# Mutating an antibody Fv against a Hyphomicrobiaceae core-binding domain

The target was a core-binding (CB) domain-containing protein from Hyphomicrobiaceae.

Target sequence: MRKFNAENERVKRGYIDFLRHADGKSEATIDKCAAALNRFEESTGFKPFKNFYIEQAKRFKLKLERSRNPNSGEPLSVATRGATRRLVKVFFKWLAFRPGCRSKIHPADAEYFNLTAKDKAVAHAL

Starting heavy (HC) and light (LC) chains, each numbered sequentially: VH: EVKLEESGGGLVQPGGSMKLSCAASGFSFSNYPMDWVRQSPEKGLEWVAEIFKKVSSYAIHYAESVKGRFTVSRDDSKSSVYLQMNSLRAEDTGIYYCSGPGDSYWGQGTLVTVSA VL: QVVLTQSPGIMSASPGEKVTITCSASSSVDSMYWFQQKPGTSPKLWIYSYDNLASGVPARFRGSGSGTSYSLTISRMEAEDAATYYCQQYDKYPITFGGGTKLEIK

Every structure and effect described here was computed, and none comes from a binding measurement.

## The loops facing the target's Arg13 and Asp31

HC Phe52 to Ile with LC Tyr90 to Asp was predicted to impair binding severely relative to the starting design. HC Phe52 in CDR-H2 had rested against the target's Phe4 and Glu9, and LC Tyr90 in CDR-L3 against its Arg10 and Arg13. The mutant could not be placed reliably, perhaps because both broad aromatic surfaces were gone.

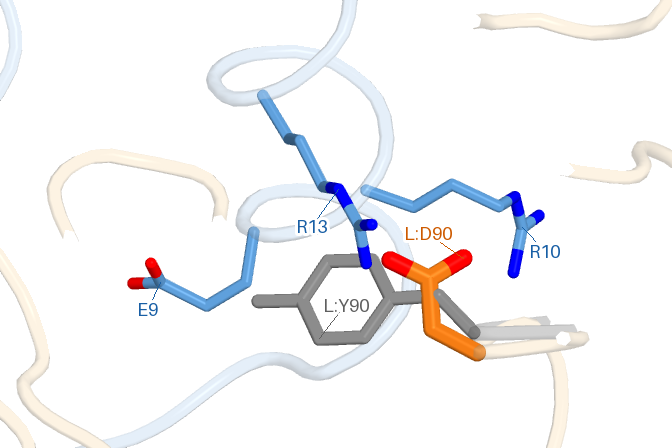
LC Tyr90 to Asp, overlaid on the earlier pose near target Glu9, Arg10 and Arg13, with the old side chain gray, the new one orange and target residues blue. Throughout, dashed lines are the polar contacts of just the one model drawn; the text counts only contacts that most of the models share.

HC Ser28 to Ala with HC Asp103 to Ser gave a better predicted binder, which became the running best. In CDR-H1, alanine gave up a side-chain hydrogen bond to target Asp31 but kept the backbone one. In CDR-H3, serine traded a salt bridge with target Arg13 for hydrogen bonds to target Asp17. A neutral hydroxyl may suit this mixture of charges better than a carboxylate.

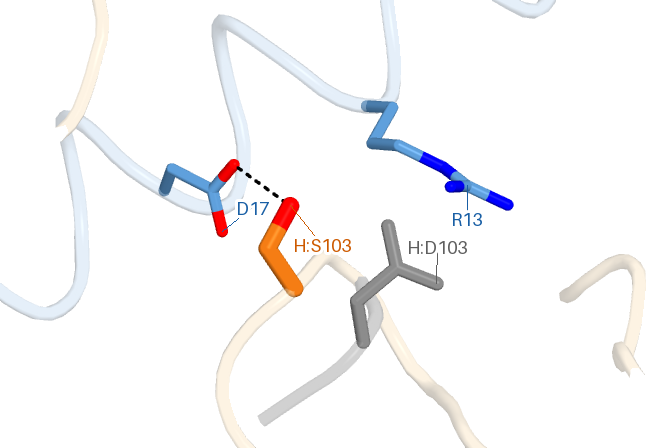
HC Asp103 to Ser beside target Arg13 and Asp17.

With HC Phe27 to Lys and HC Pro101 to Leu, predicted affinity rose again, and both were carried forward. The CDR-H1 phenylalanine had only grazed target Asp31, whereas lysine formed salt bridges with it and with target Glu27. These plausibly outweighed repulsion from nearby target Arg20 and the loss of HC Ala28's backbone hydrogen bond. HC Leu101 in CDR-H3 kept proline's backbone hydrogen bond to that arginine.

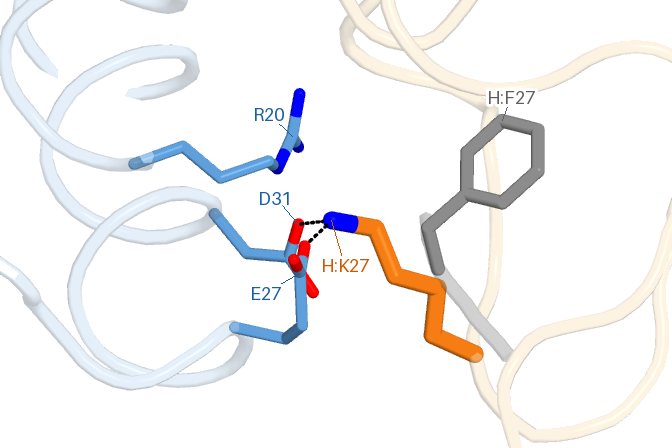
HC Phe27 to Lys among target Arg20, Glu27 and Asp31.

## The light-chain loops

LC Leu53 to Glu with LC Ser55 to Pro was expected to be a much weaker binder than the running best. Both sat in CDR-L2 by target His21, which the leucine had brushed and the glutamate did not steadily reach. Proline still touched the histidine but, lacking an amide hydrogen, lost serine's backbone hydrogen bond, a likely part of the cost.

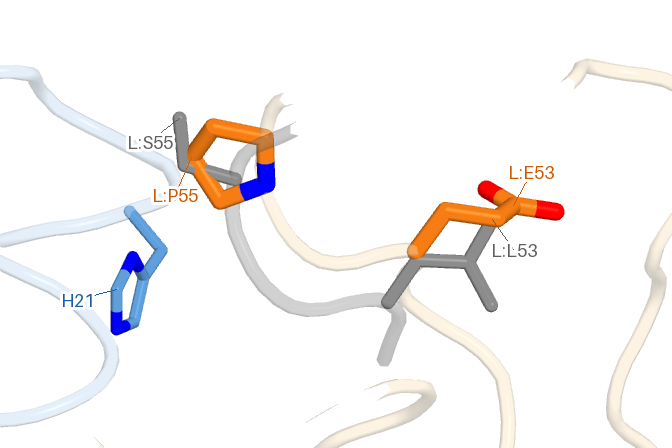
LC Ser55 to Pro and LC Leu53 to Glu near target His21.

Predicted affinity stayed about level after LC Asp91 to Gln and LC Tyr93 to Trp, so the running best stood. In CDR-L3, glutamine surrendered a salt bridge to target Arg10, while tryptophan kept tyrosine's contact with target Phe4 and reached Ala6 too. Either the effects cancelled or neither mattered much.

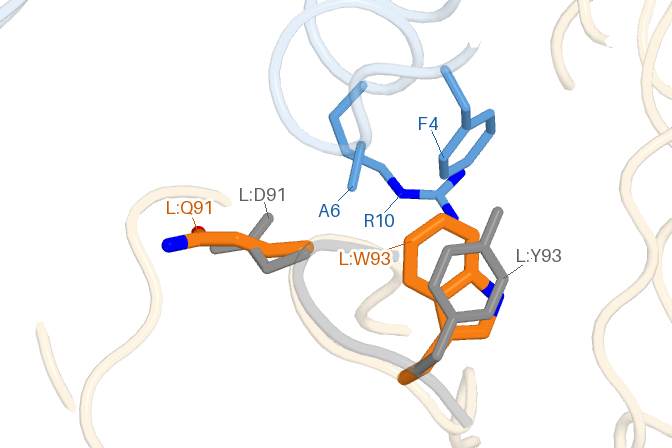
LC Tyr93 to Trp and LC Asp91 to Gln with target Phe4, Ala6 and Arg10.

## CDR-H3 and the surrounding surface

HC Gly102 to Glu with LC Tyr33 to Lys was predicted to bind far worse, and no convincing complex emerged. The CDR-H3 glycine had lain close to target Arg13, Ile16, Asp17 and Arg20, possibly leaving no room for a side chain. In CDR-L1, lysine also put a positive charge where tyrosine had leaned on target Arg13.

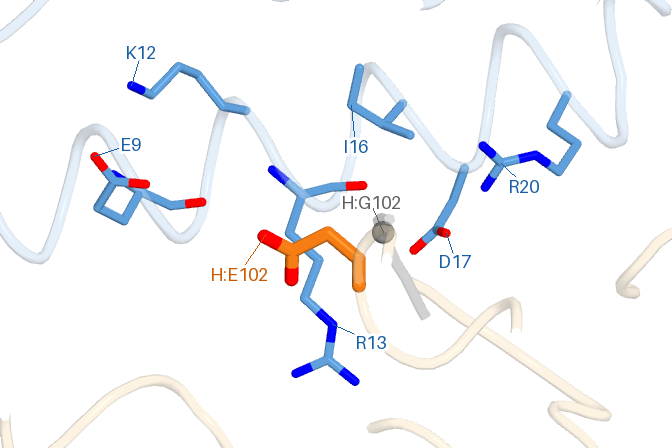
HC Gly102 to Glu, overlaid on the earlier pose among target Arg13, Ile16, Asp17 and Arg20.

Combining HC Ser104 to Tyr, LC Tyr90 to Thr and LC Asp91 to Glu made predicted affinity fall sharply, leaving the binding mode uncertain. The CDR-H3 serine had hydrogen-bonded to target His21, where a ring may not fit. Threonine probably covered less of target Arg10 and Arg13 than tyrosine had, while glutamate preserved the charge that had paired with Arg10.

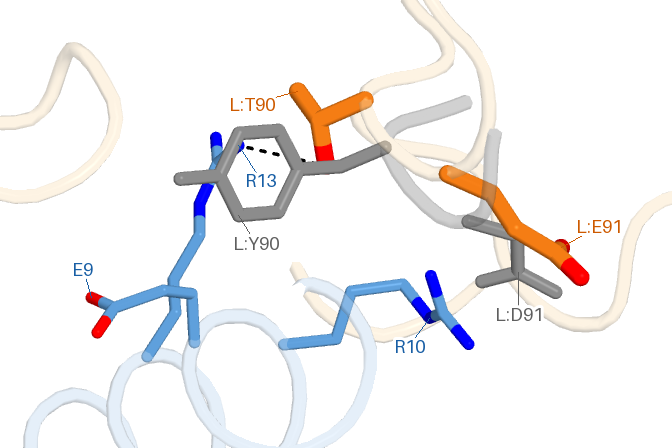
LC Tyr90 to Thr and LC Asp91 to Glu near target Glu9, Arg10 and Arg13.

HC Tyr105 to Asp with LC Ala54 to Gln produced a far poorer predicted binder with no dependable placement. The CDR-H3 tyrosine had lain against target Arg20 and Glu27 and hydrogen-bonded to the latter, which aspartate might repel. Glutamine also added bulk where the CDR-L2 alanine had met target His21.

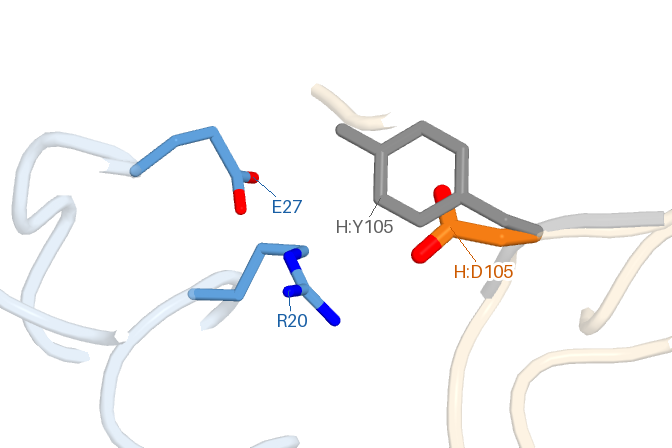
HC Tyr105 to Asp, overlaid on the earlier pose by target Arg20 and Glu27.

HC Tyr32 to Phe, LC Tyr48 to Trp and LC Tyr90 to Trp were together predicted to impair binding greatly. In CDR-H1, phenylalanine stayed against target Ile16 and Ala34 but lost the hydrogen bonds to target Asp31. Framework LC Trp48 still met target Asp17, Phe18 and His21, and LC Trp90 still met target Arg10 and Arg13. The missing hydroxyl was a suspect, although the larger rings may also have strained the fit.

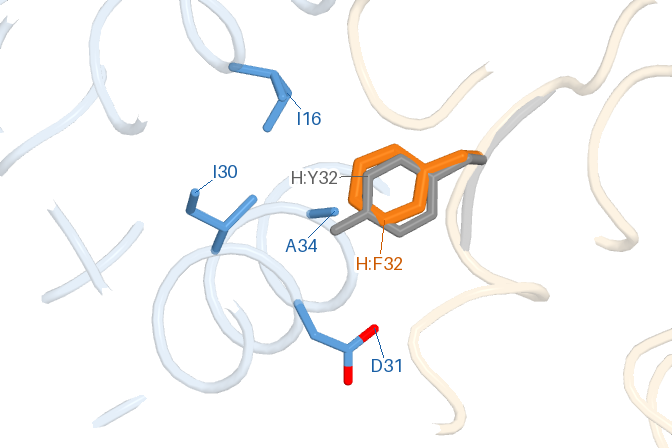
HC Tyr32 to Phe among target Ile16, Ile30, Asp31 and Ala34.

The mutant with HC Tyr105 to Arg and LC Ala54 to Ile was expected to be a much weaker binder. Arginine replaced the ring's contacts with salt bridges to target Glu27 and Asp31, but sat near the like charge of target Arg20, and HC Leu101 lost its hydrogen bond there. HC Lys27 already served those acids, so another cation may have added little. Isoleucine still touched target His21, though perhaps too bulkily.

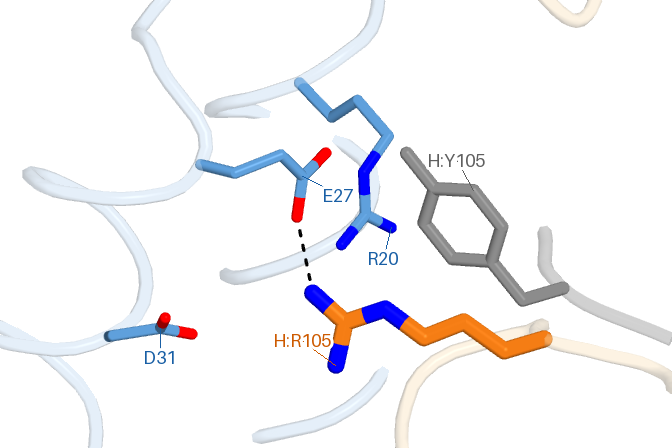
HC Tyr105 to Arg with target Arg20, Glu27 and Asp31.

## Around the target's Arg20 and Arg10

Predicted affinity fell steeply with HC Lys27 to His and HC Leu101 to Asp, and the complex could not be modelled with confidence. Histidine, shorter and mostly neutral, was unlikely to sustain lysine's salt bridges to target Glu27 and Asp31. Aspartate added charge where leucine had bonded to target Arg20 through its backbone, with unknown effect.

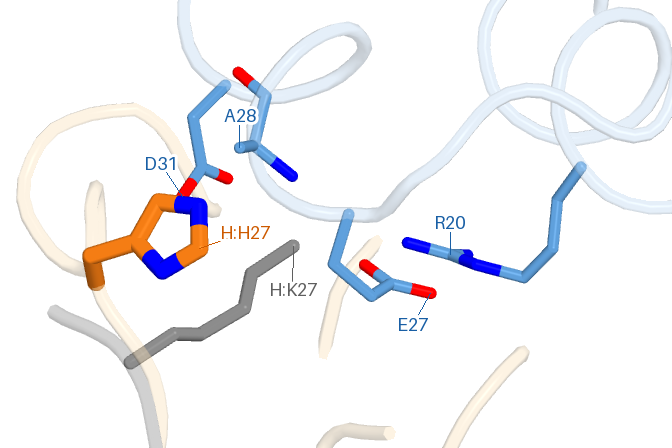
HC Lys27 to His, overlaid on the earlier pose near target Arg20, Glu27 and Asp31.

LC Asp91 to Asn with LC Tyr93 to Asn was predicted to bind about as well as the running best and was not kept. LC Asn91 lost hold of target Arg10, while LC Asn93 left target Phe4 and hydrogen-bonded to that arginine. As with glutamine earlier, the salt bridge from LC Asp91 appeared dispensable.

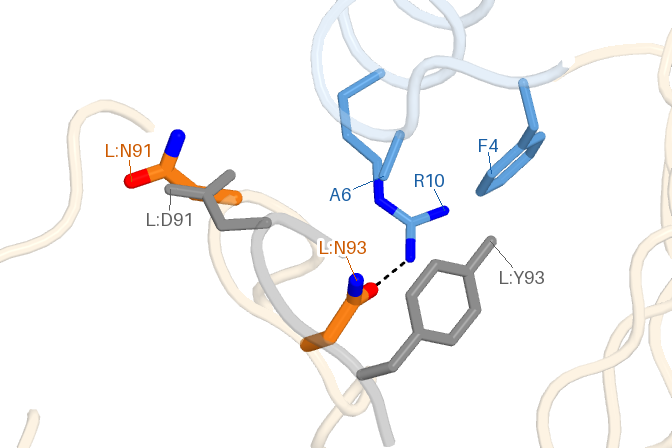
LC Tyr93 to Asn and LC Asp91 to Asn near target Phe4, Ala6 and Arg10.

HC Ser104 to Lys with LC Ala54 to His was a much poorer predicted binder, lacking a trustworthy pose. Both original residues had been small and in contact with target His21, the serine through a hydrogen bond. Crowding would fit this and the earlier enlargements at both positions, though none was tested alone.

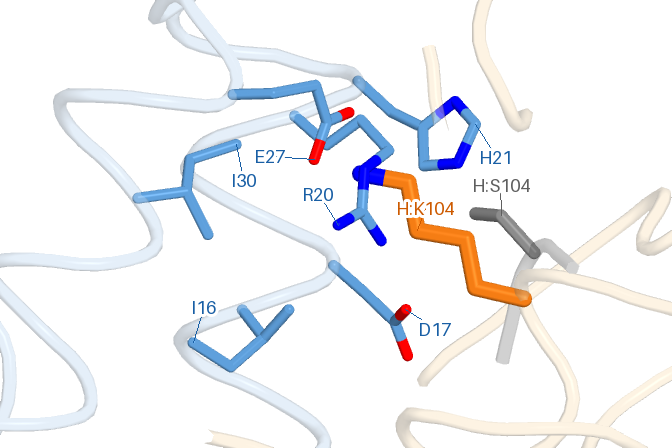
HC Ser104 to Lys, overlaid on the earlier pose near target Asp17, Arg20, His21 and Glu27.

HC Val55 to Leu with HC Ser103 to Tyr was predicted to bind much worse. In CDR-H2, leucine touched target Asn38 instead of valine's partners, Glu42 and Phe46. Tyrosine merely leaned on target Arg13, whereas serine in the running best had hydrogen-bonded to both Arg13 and Asp17. Both sites may have preferred the smaller residue.

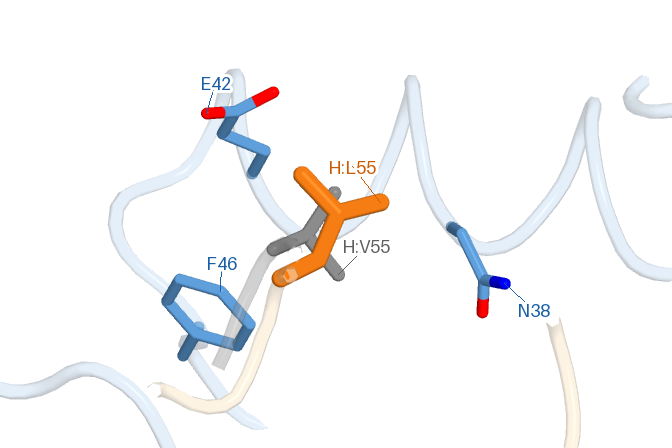
HC Val55 to Leu with target Asn38, Glu42 and Phe46.

After LC Asp30 to Asn and LC Tyr90 to Asp, predicted affinity fell. The CDR-L1 asparagine lost aspartate's salt bridge to target Arg10. LC Asp90 still touched target Arg10 and Arg13 and gained a salt bridge to the latter, which apparently did not compensate. The drop was milder than when it accompanied HC Phe52 to Ile, hinting that this phenylalanine mattered, though the backgrounds differed.

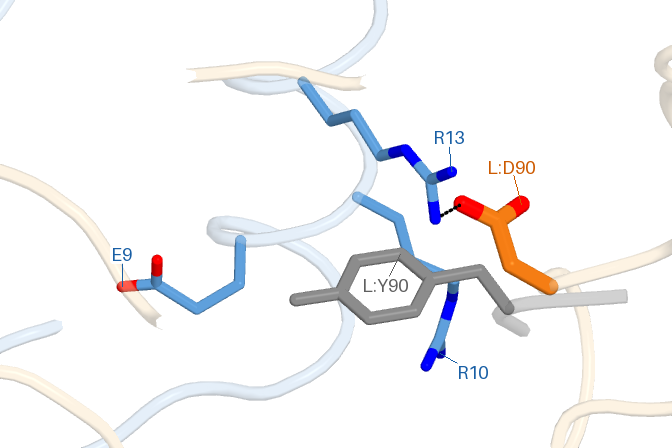
LC Tyr90 to Asp near target Glu9, Arg10 and Arg13.

## CDR-H2 and the CDR3 loops

HC Lys53 to Glu with LC Tyr93 to Asp was predicted to improve binding and became the running best. The CDR-H2 charge reversal exchanged a salt bridge with target Glu9 for one with target Lys12, which lysine had probably repelled. Glutamate now lay near the like charges of target Glu9 and Glu41, so that trade was not obviously favorable. LC Asp93 left target Phe4 for a salt bridge to target Arg10, as LC Asp30 lost its own. Neither mutation could be credited separately.

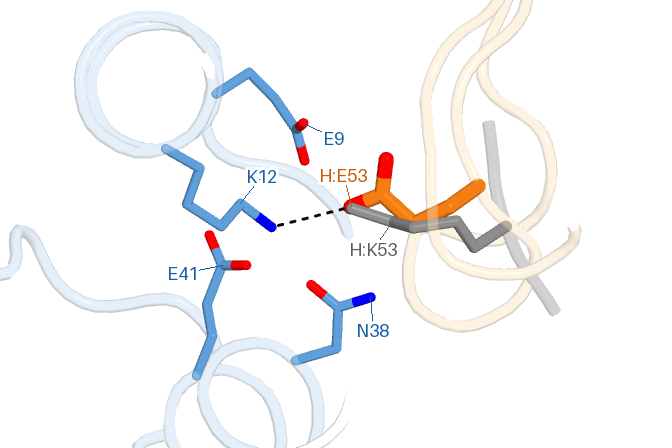
HC Lys53 to Glu among target Glu9, Lys12, Asn38 and Glu41.

HC Ser57 to Asp, HC Leu101 to Ser and HC Tyr105 to Phe were together expected to make a stronger binder, and all were kept. In CDR-H2, aspartate settled against target Lys3, which serine had only skimmed. HC Ser101 added a side-chain hydrogen bond to target Arg20 alongside the backbone one. Phenylalanine lost the hydrogen bond to target Glu27 but stayed against it and Arg20, suggesting that the ring mattered more than its hydroxyl.

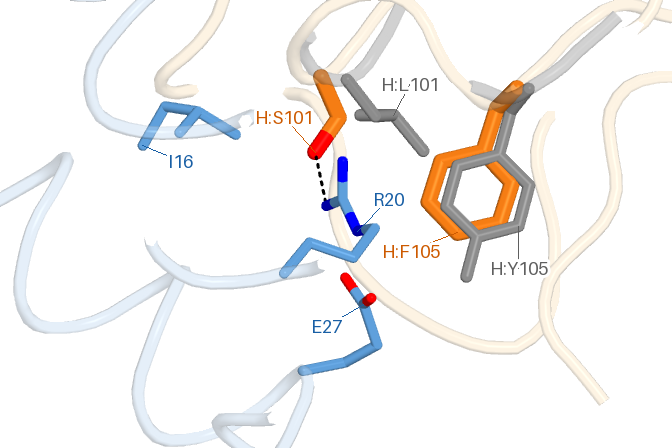
HC Tyr105 to Phe and HC Leu101 to Ser near target Ile16, Arg20 and Glu27.

## The whole interface

That mutant was the overall best, predicted to bind far better than the start, with a confidently modelled interface. It differed from the start at HC Lys27, Ala28, Glu53, Asp57, Ser101, Ser103 and Phe105, and at LC Asp93.

Final sequences: VH: EVKLEESGGGLVQPGGSMKLSCAASGKAFSNYPMDWVRQSPEKGLEWVAEIFEKVSDYAIHYAESVKGRFTVSRDDSKSSVYLQMNSLRAEDTGIYYCSGSGSSFWGQGTLVTVSA VL: QVVLTQSPGIMSASPGEKVTITCSASSSVDSMYWFQQKPGTSPKLWIYSYDNLASGVPARFRGSGSGTSYSLTISRMEAEDAATYYCQQYDKDPITFGGGTKLEIK

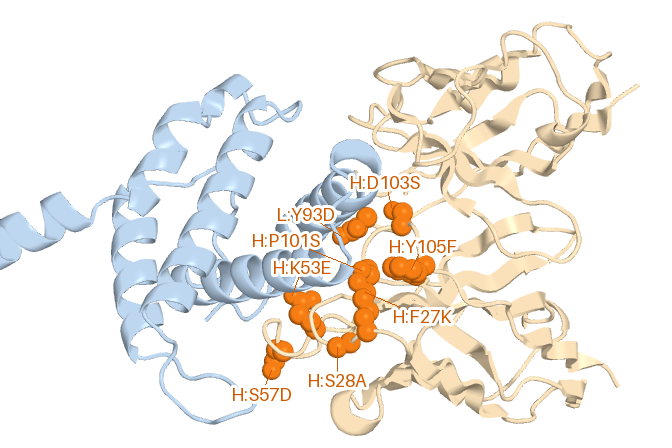
The final complex, with the target pale blue, the binder pale orange and side chains that differ from the start as orange spheres.

## What this target wants

Mutations always came in groups, so these preferences are inferences. The predictions favored charges matched to the target's helical face: lysine at HC 27 for target Glu27 and Asp31, and acids at LC 93, HC 53 and HC 57 near target Arg10, Lys12 and Lys3, respectively.

They also favored aromatic rings: HC Phe52 against target Phe4 and Glu9, LC Tyr90 against target Arg10 and Arg13, and HC Phe105 against target Arg20 and Glu27. HC Tyr32 appeared to need its hydroxyl for target Asp31.

Along target Arg13, Asp17, Arg20 and His21, the models favored small residues: glycine at HC 102, serines at HC 101, 103 and 104, and LC Ala54 and Ser55. The changes to avoid were extra bulk at HC 102 to 104 or LC 54, proline at LC 55, and trading the ring at HC 105 or LC 90 for a charge, even one that made a salt bridge.